Tuning a minibinder against a DUF3126 protein

The target is a DUF3126 domain-containing protein from Alphaproteobacteria, possibly one domain of a longer chain: MTPTEIARVEDYLRRTFDNPKIAVDVPKKKHLPVEMRVGDEFVGVVHRDEDEGEVSYSLNLVILEEDLPPAK

The starting binder is an 88-residue helical miniprotein: GSESEEEAKERRQARKRLKVIKVQAERAEEEVRRAGGGLSPSVREELIDILRYFLEQLDRFRKNGFSSEEVEDLRRRVKALLKEVEAQ

Computed backbone of the complex, before any changes:
Amino acid sequence: MTPTEIARVEDYLRRTFDNPKIAVDVPKKKHLPVEMRVGDEFVGVVHRDEDEGEVSYSLNLVILEEDLPPAK
Amino acid sequence: GSESEEEAKERRQARKRLKVIKVQAERAEEEVRRAGGGLSPSVREELIDILRYFLEQLDRFRKNGFSSEEVEDLRRRVKALLKEVEAQ
Repeated sequence: MTPTEIARVEDYLRRTFDNPKIAVDVPKKKHLPVEMRVGDEFVGVVHRDEDEGEVSYSLNLVILEEDLPPAK
Repeated sequence: GSESEEEAKERRQARKRLKVIKVQAERAEEEVRRAGGGLSPSVREELIDILRYFLEQLDRFRKNGFSSEEVEDLRRRVKALLKEVEAQ
């Protein structure tokens, strides 16, 4: 993903989830994973897919069980 | 225990990163399998870069005290996949 693509995905996520703390970071090398965080908390990665010339972006987010609220 | 709030947060972040590396490595395994030995040169080079990066991250986990069976198993899987991609 290019830095411009990353910025556009970040803007979409911030608007769609109404959360200005969402950030999508430019990796140190262009082939490395594109990381997503909320504030200072890492939450996952953004992956660019291209299928028959159609570009889409997928999120691979991780939620640890220990981060869930207690069961009622 | 005696673990500080900052240490607990760092450990949880490391666990999240480990889980993400696992998902991405499995994604790379699937891509190699679909290619059936026919990786394009550009895809092959990108996979080598990513897999070497994952090994570096996994080595850092080991050095920082996150040595576990899960980390070692994933390291072996990533290393095996890297060897396969390099051979194509």

The binder meets the target with two helices. The first lies along a surface that mixes hydrophobic residues (F42, V45, V62, L64) with acidic ones (E35, E41, E66, D67). The second faces a target loop carrying H31, L32 and P33. The structures and binding effects described here may be plausible, but all are computed and none is measured. Each variant is built on the running best and compared with it.

What does E46L do in the binder's second helix? Prediction: binding is reduced. Leucine packs against target H31, as glutamate did, but binder R27, I50 and F54 lose their contacts with the target. An acid may suit this polar histidine better than a hydrocarbon does, or the replacement may nudge the helix. The starting design remains the running best.

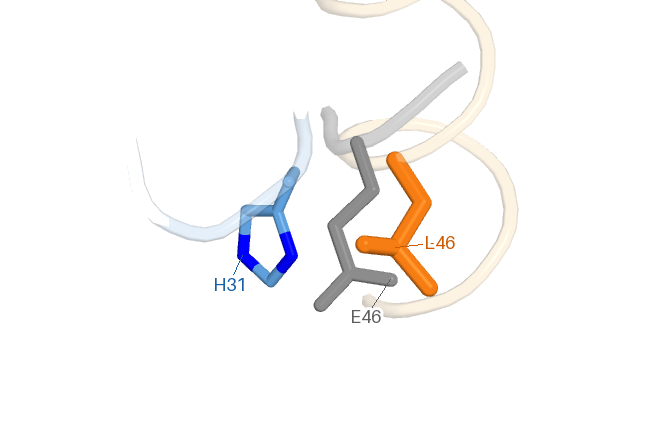
E46L beside target H31, with the old side chain in gray, the new one in orange and target residues in blue. Each close-up shows one of several predicted models, with close polar atoms joined by dashes; the text counts only contacts that most of the models share.

How does V20S, in the first helix, fare? Prediction: the change is computed to be favorable. Valine rested on target F42 and V45, while serine touches only F42. Losing hydrophobic contact is not an obvious route to a gain, though a smaller side chain might let the helix settle more comfortably. V20S joins the running best.

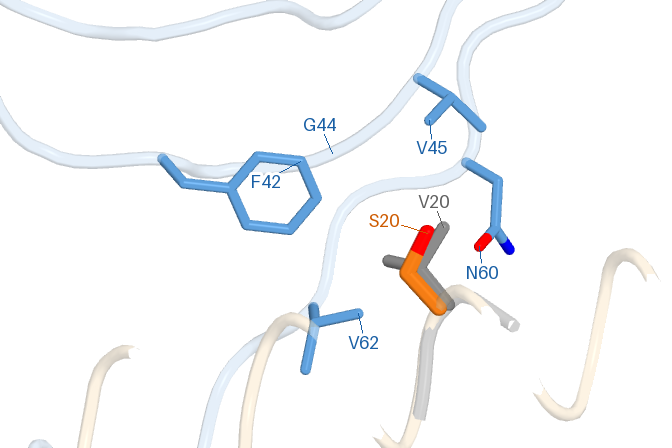
V20S with target F42, G44, V45, N60 and V62.

What happens with Q13N, A25L, E69P and K79A together? Prediction: binding is essentially unchanged. Only binder position 13 touches the target. Glutamine packed on target E41 and hydrogen-bonded to the backbone of F42. The shorter asparagine bonds to the backbones of both D40 and F42, and packs on F42. Binder K16 also gains a bond to the F42 backbone but loses its salt bridge to target D67, so gains and losses may cancel. None of the changes is kept.

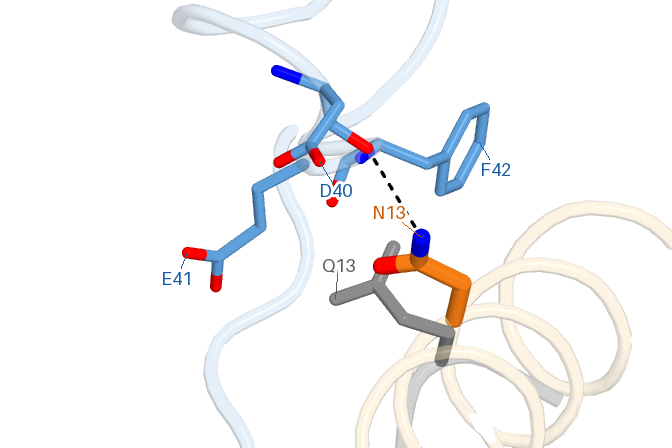
Q13N with target D40, E41 and F42.

What about I50Y in the second helix? Prediction: the effect on binding is about neutral. Isoleucine lay against target H31, and tyrosine lies against P33 instead. Aromatic rings often pair well with proline, but here that seems only to trade one contact for another. I50 stays.

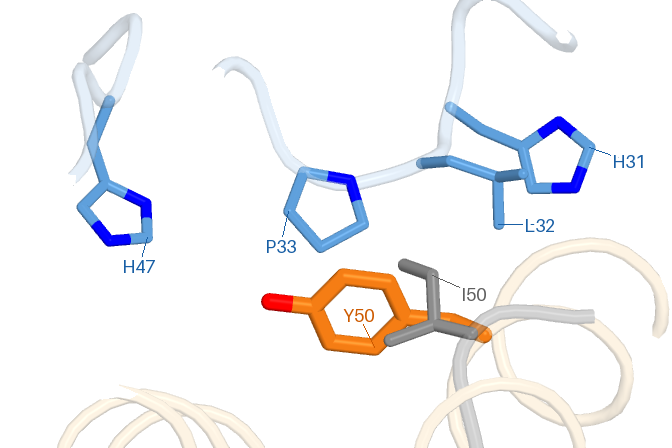
I50Y with target H31, L32, P33 and H47.

How do V23P and F61I do as a pair? Prediction: they boost binding. The contacts do not explain why. In the first helix, V23 only grazed target N60, and proline makes no lasting contact. In the second, position 61 makes none before or after. Proline usually strains a helix and isoleucine is smaller than phenylalanine, so a shift in the binder's own shape is possible. Both are carried forward, with neither singled out for credit.

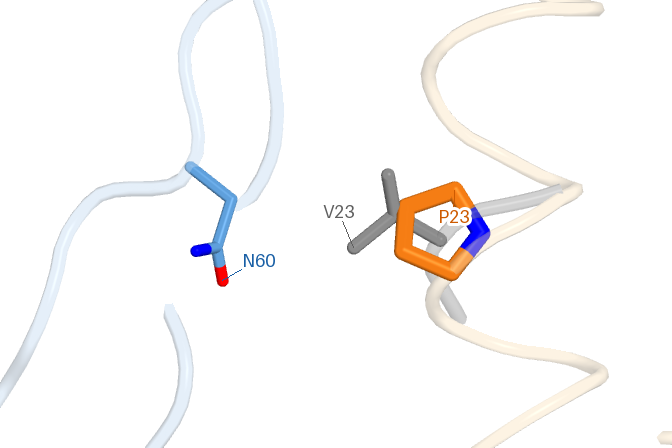
V23P near target N60.

What comes of Q57K in the second helix? Prediction: binding is improved. Glutamine had no steady partner, whereas the long, positively charged lysine forms a salt bridge with target E35. The new charge pair apparently outweighs the loss of binder I50's packing on target H31 and binder F54's on P33. K57 enters the running best.

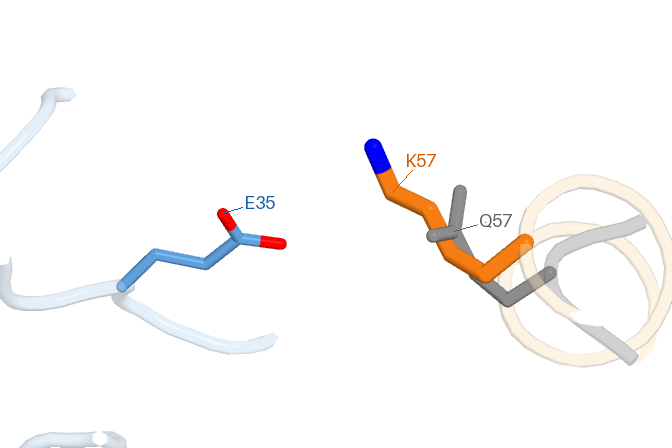
Q57K with target E35.

What is the effect of R15H with Y53F? Prediction: the pair is computed to be unfavorable. Histidine still packs on target L64, although binder R12 loses its contact there. Phenylalanine still covers target L32 and P33, but it lacks the hydroxyl that tyrosine used to hydrogen-bond to E35. That missing bond could matter, as could the loss of positive charge near the target's acids. Both changes are dropped.

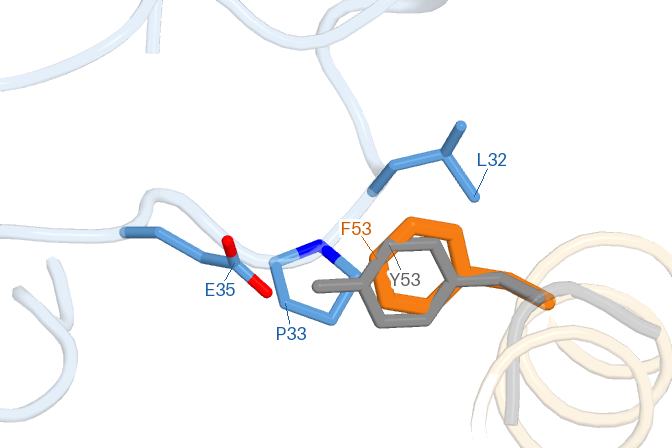
Y53F with target L32, P33 and E35.

Where do R11L, R12Y, K19R and D49N lead? Prediction: binding is greatly reduced. Leucine gives up R11's salt bridge to target E66. Tyrosine replaces R12's bridge to D67 with hydrogen bonds to E41 and D67 and broad packing, while position 19 stays on target V62. In the second helix, D49 had a salt bridge to target K29 and a hydrogen bond to H31, but neutral asparagine only brushes K29 and L32. Removing charge pairs from both helices is a likely cause, though the blame cannot be divided. The running best stands.

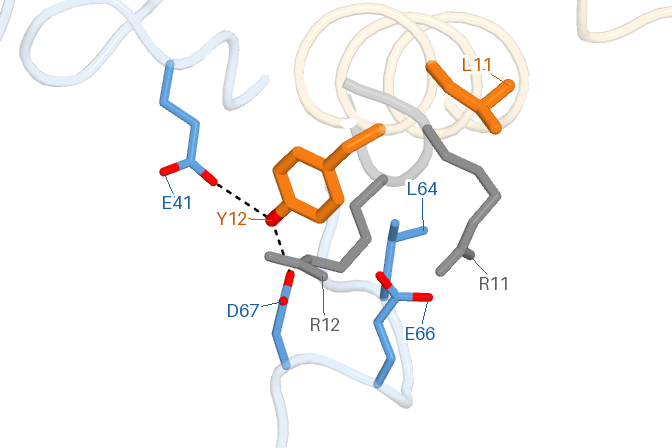
R12Y and R11L with target E41, L64, E66 and D67.

What follows from R17N and D49Y? Prediction: this variant sharply diminishes binding. Asparagine keeps position 17 on target F42 but loses arginine's salt bridge to E35. Tyrosine packs on target K29 and L32, forfeiting aspartate's bridge to K29 and its bond to H31. Binder Y53 also loses its bond to E35, and new contacts from binder K16, R27 and I50 evidently do not compensate. A second steep drop without D49 suggests that the basic loop prefers an acid, although neither variant isolates it. Neither change is retained.

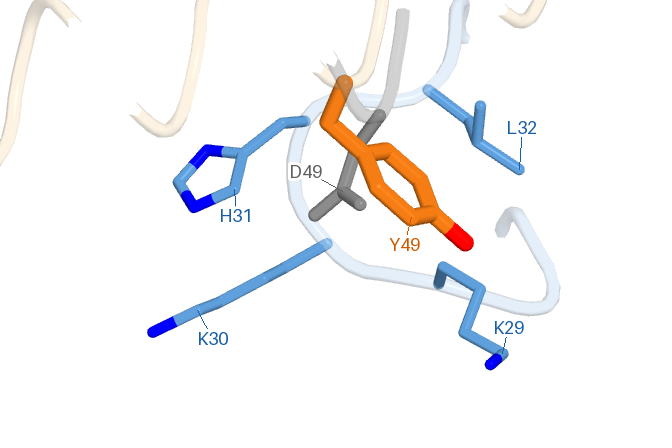
D49Y with target K29, K30, H31 and L32.

How does the binder respond to R12N and Y53Q? Prediction: binding is severely reduced, and the complex can no longer be modelled with confidence. R12 had packed on target L64 and E66 and bridged to D67, while Y53 had covered L32 and P33 and bonded to E35. The new contacts cannot be read, but putting a smaller, neutral amide at both positions may remove an anchor from each helix. The variant is set aside.

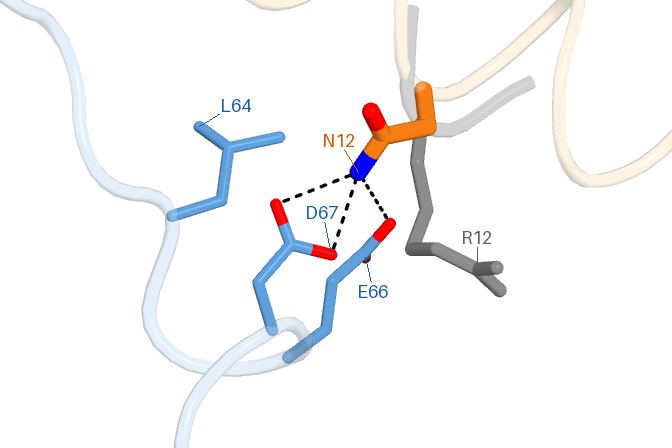
R12N with target L64, E66 and D67.

What do Q13N, R17S, D49E and K83A do together? Prediction: the combination is computed to be unfavorable. Glutamate preserves position 49's bridge to target K29 and bond to H31. N13 again bonds to the backbones of target D40 and F42, and binder K16 again swaps D67 for the F42 backbone. Serine, however, loses R17's bridge to E35 and scarcely reaches F42. Position 83, in the third helix, has no steady contact. The losses at position 17 may contribute, but nothing isolates them. The running best is unaltered.

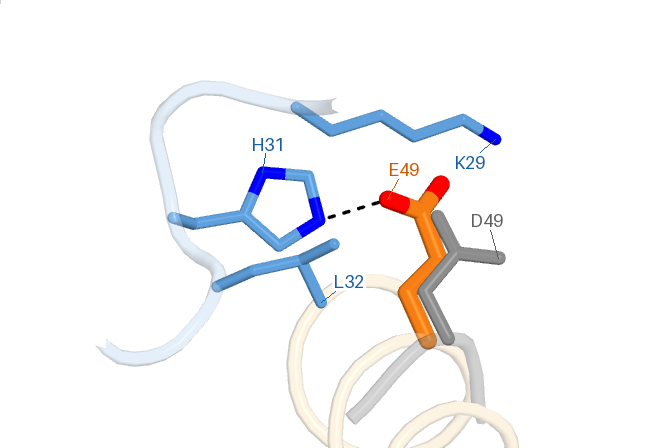
D49E with target K29, H31 and L32.

What about K9L, R17A, P23V and R60V? Prediction: binding is reduced. Positions 9 and 60 have no steady target contact either way, and the restored V23 just skims target N60. Alanine loses R17's bridge to E35 and most of its contact with F42, though binder I50 and F54 regain their packing on the target loop. Trimming R17 or undoing the proline could each play a part. All four changes are left behind.

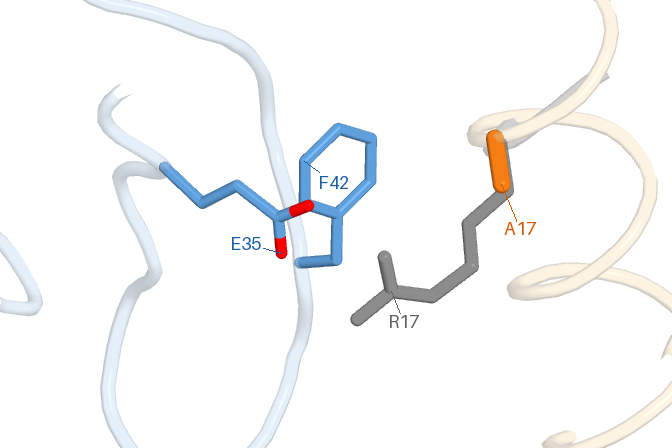
R17A with target E35 and F42.

How do K9L, Q13N, R17T and I50L fare as a set? Prediction: they boost binding. Where K9 had no partner, leucine now packs on target D40 and E41. N13 adds the D40 backbone bond to the one with F42, and binder R12 leaves L64, E66 and D67 to bridge to E41. L50 packs on target P33, where isoleucine had only grazed H31 and L32. Threonine loses R17's bridge to E35 and hardly meets F42, so that bridge is dispensable in this setting. The closer fit around D40 and E41 may drive the gain, yet K9L and Q13N have each appeared in variants that did not improve. The whole set becomes part of the running best.

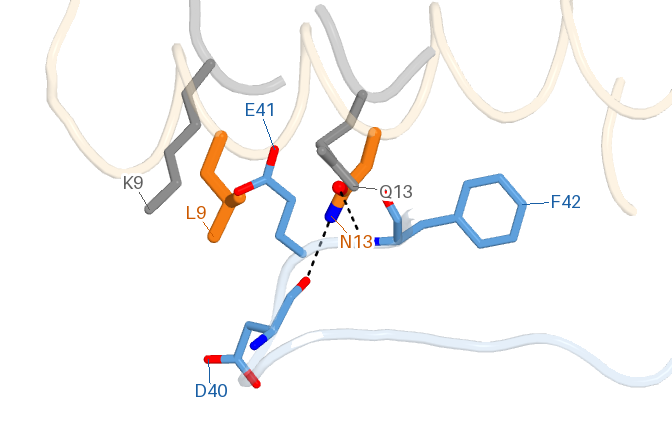
Q13N and K9L with target D40, E41 and F42.

What does K57L do? Prediction: it diminishes binding. Leucine cannot replace lysine's salt bridge and makes only glancing contact with target E35. Together with Q57K, this single change supports a preference for positive charge here. K57 stays.

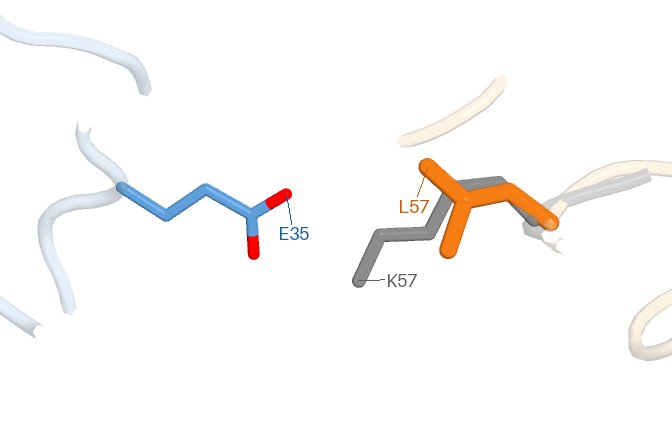
K57L with target E35.

And E56Q, one position earlier in the helix? Prediction: binding is about the same. Glutamate formed a salt bridge with target K28, which the neutral glutamine only brushes. This bridge seems to add little, perhaps because water competes well for a flexible lysine on a loop. E56 is retained.

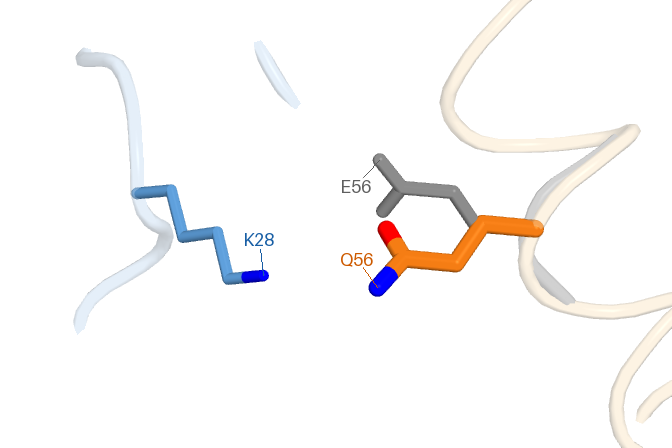
E56Q with target K28.

What happens with G38N, in a binder loop? Prediction: the change is computed to be neutral. Neither residue makes steady contact with the target, and asparagine can adopt many of the turn shapes that glycine favors. The running best keeps G38.

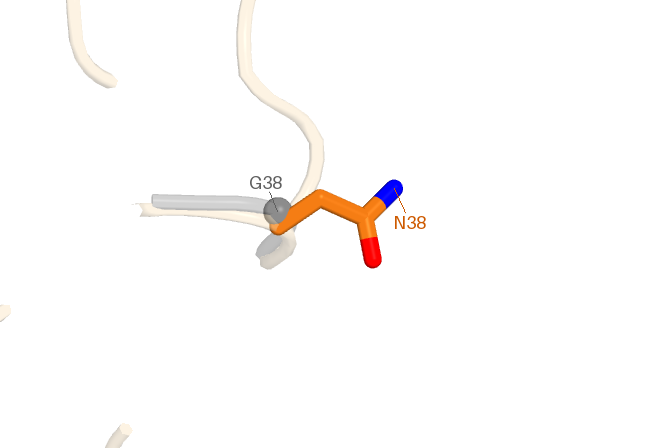
G38N, with no target residue close enough to be drawn.

How does Y53W fare? Prediction: binding is effectively unchanged. Tryptophan covers target L32 and P33 and packs on E35 in place of tyrosine's hydrogen bond, while binder N13 picks up contact with F42. The bond to E35 therefore appears replaceable, at least by a larger ring that still reaches that residue. Y53 stays.

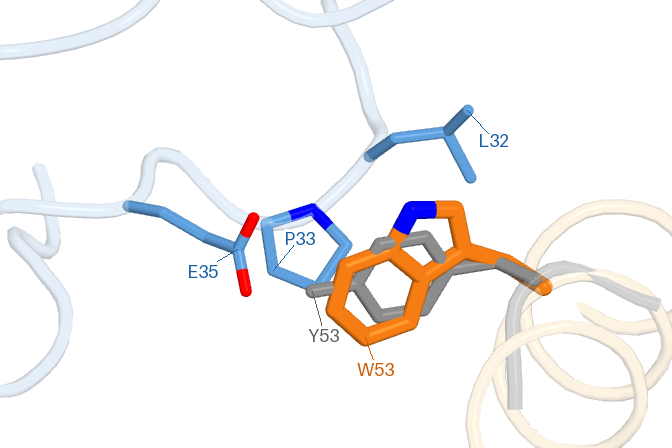
Y53W with target L32, P33 and E35.

The best design overall carries K9L, Q13N, R17T, V20S, V23P, I50L, Q57K and F61I. Its interface is modelled confidently, and its predicted binding is far better than that of the start.

Its sequence is: GSESEEEALERRNARKTLKSIKPQAERAEEEVRRAGGGLSPSVREELIDLLRYFLEKLDRIRKNGFSSEEVEDLRRRVKALLKEVEAQ

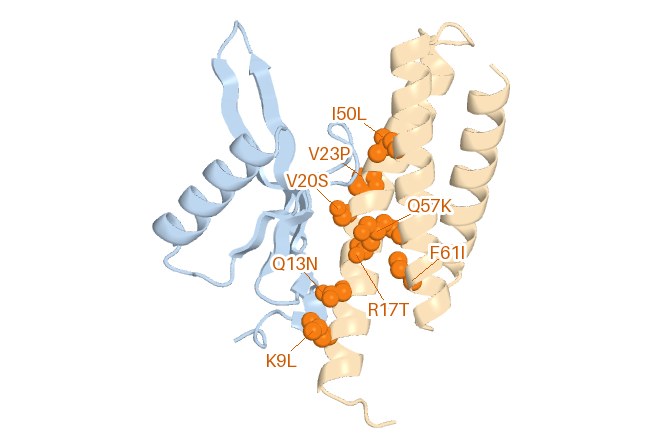
The final complex, with the target in pale blue, the binder in pale orange and side chains that differ from the start as orange spheres.

So what does this target want? Along the binder's first helix, the predictions favor leucine at 9 and asparagine at 13, as part of a set, against the target's D40 to F42 stretch. Basic residues surround them: R12 and K16 pair with target E41, and R15 with E66, while K16 and K19 lay their long side chains on the hydrophobic patch around V62. Serine is preferred to valine at 20, beside target F42. P23 and I61 are favored together for reasons the contacts leave open.

Along the second helix, the predictions most clearly favor lysine at 57, opposite target E35. They also point to glutamate at 46 beside H31, an acid at 49 for K29 and H31, and tyrosine or tryptophan at 53 over L32 and P33, with L50 also resting on P33. The charge at 56 seems optional. The predictions argue against leucine at 46 or 57 and, with less certainty about individual causes, against neutralizing 49 or shrinking 12 and 53 together.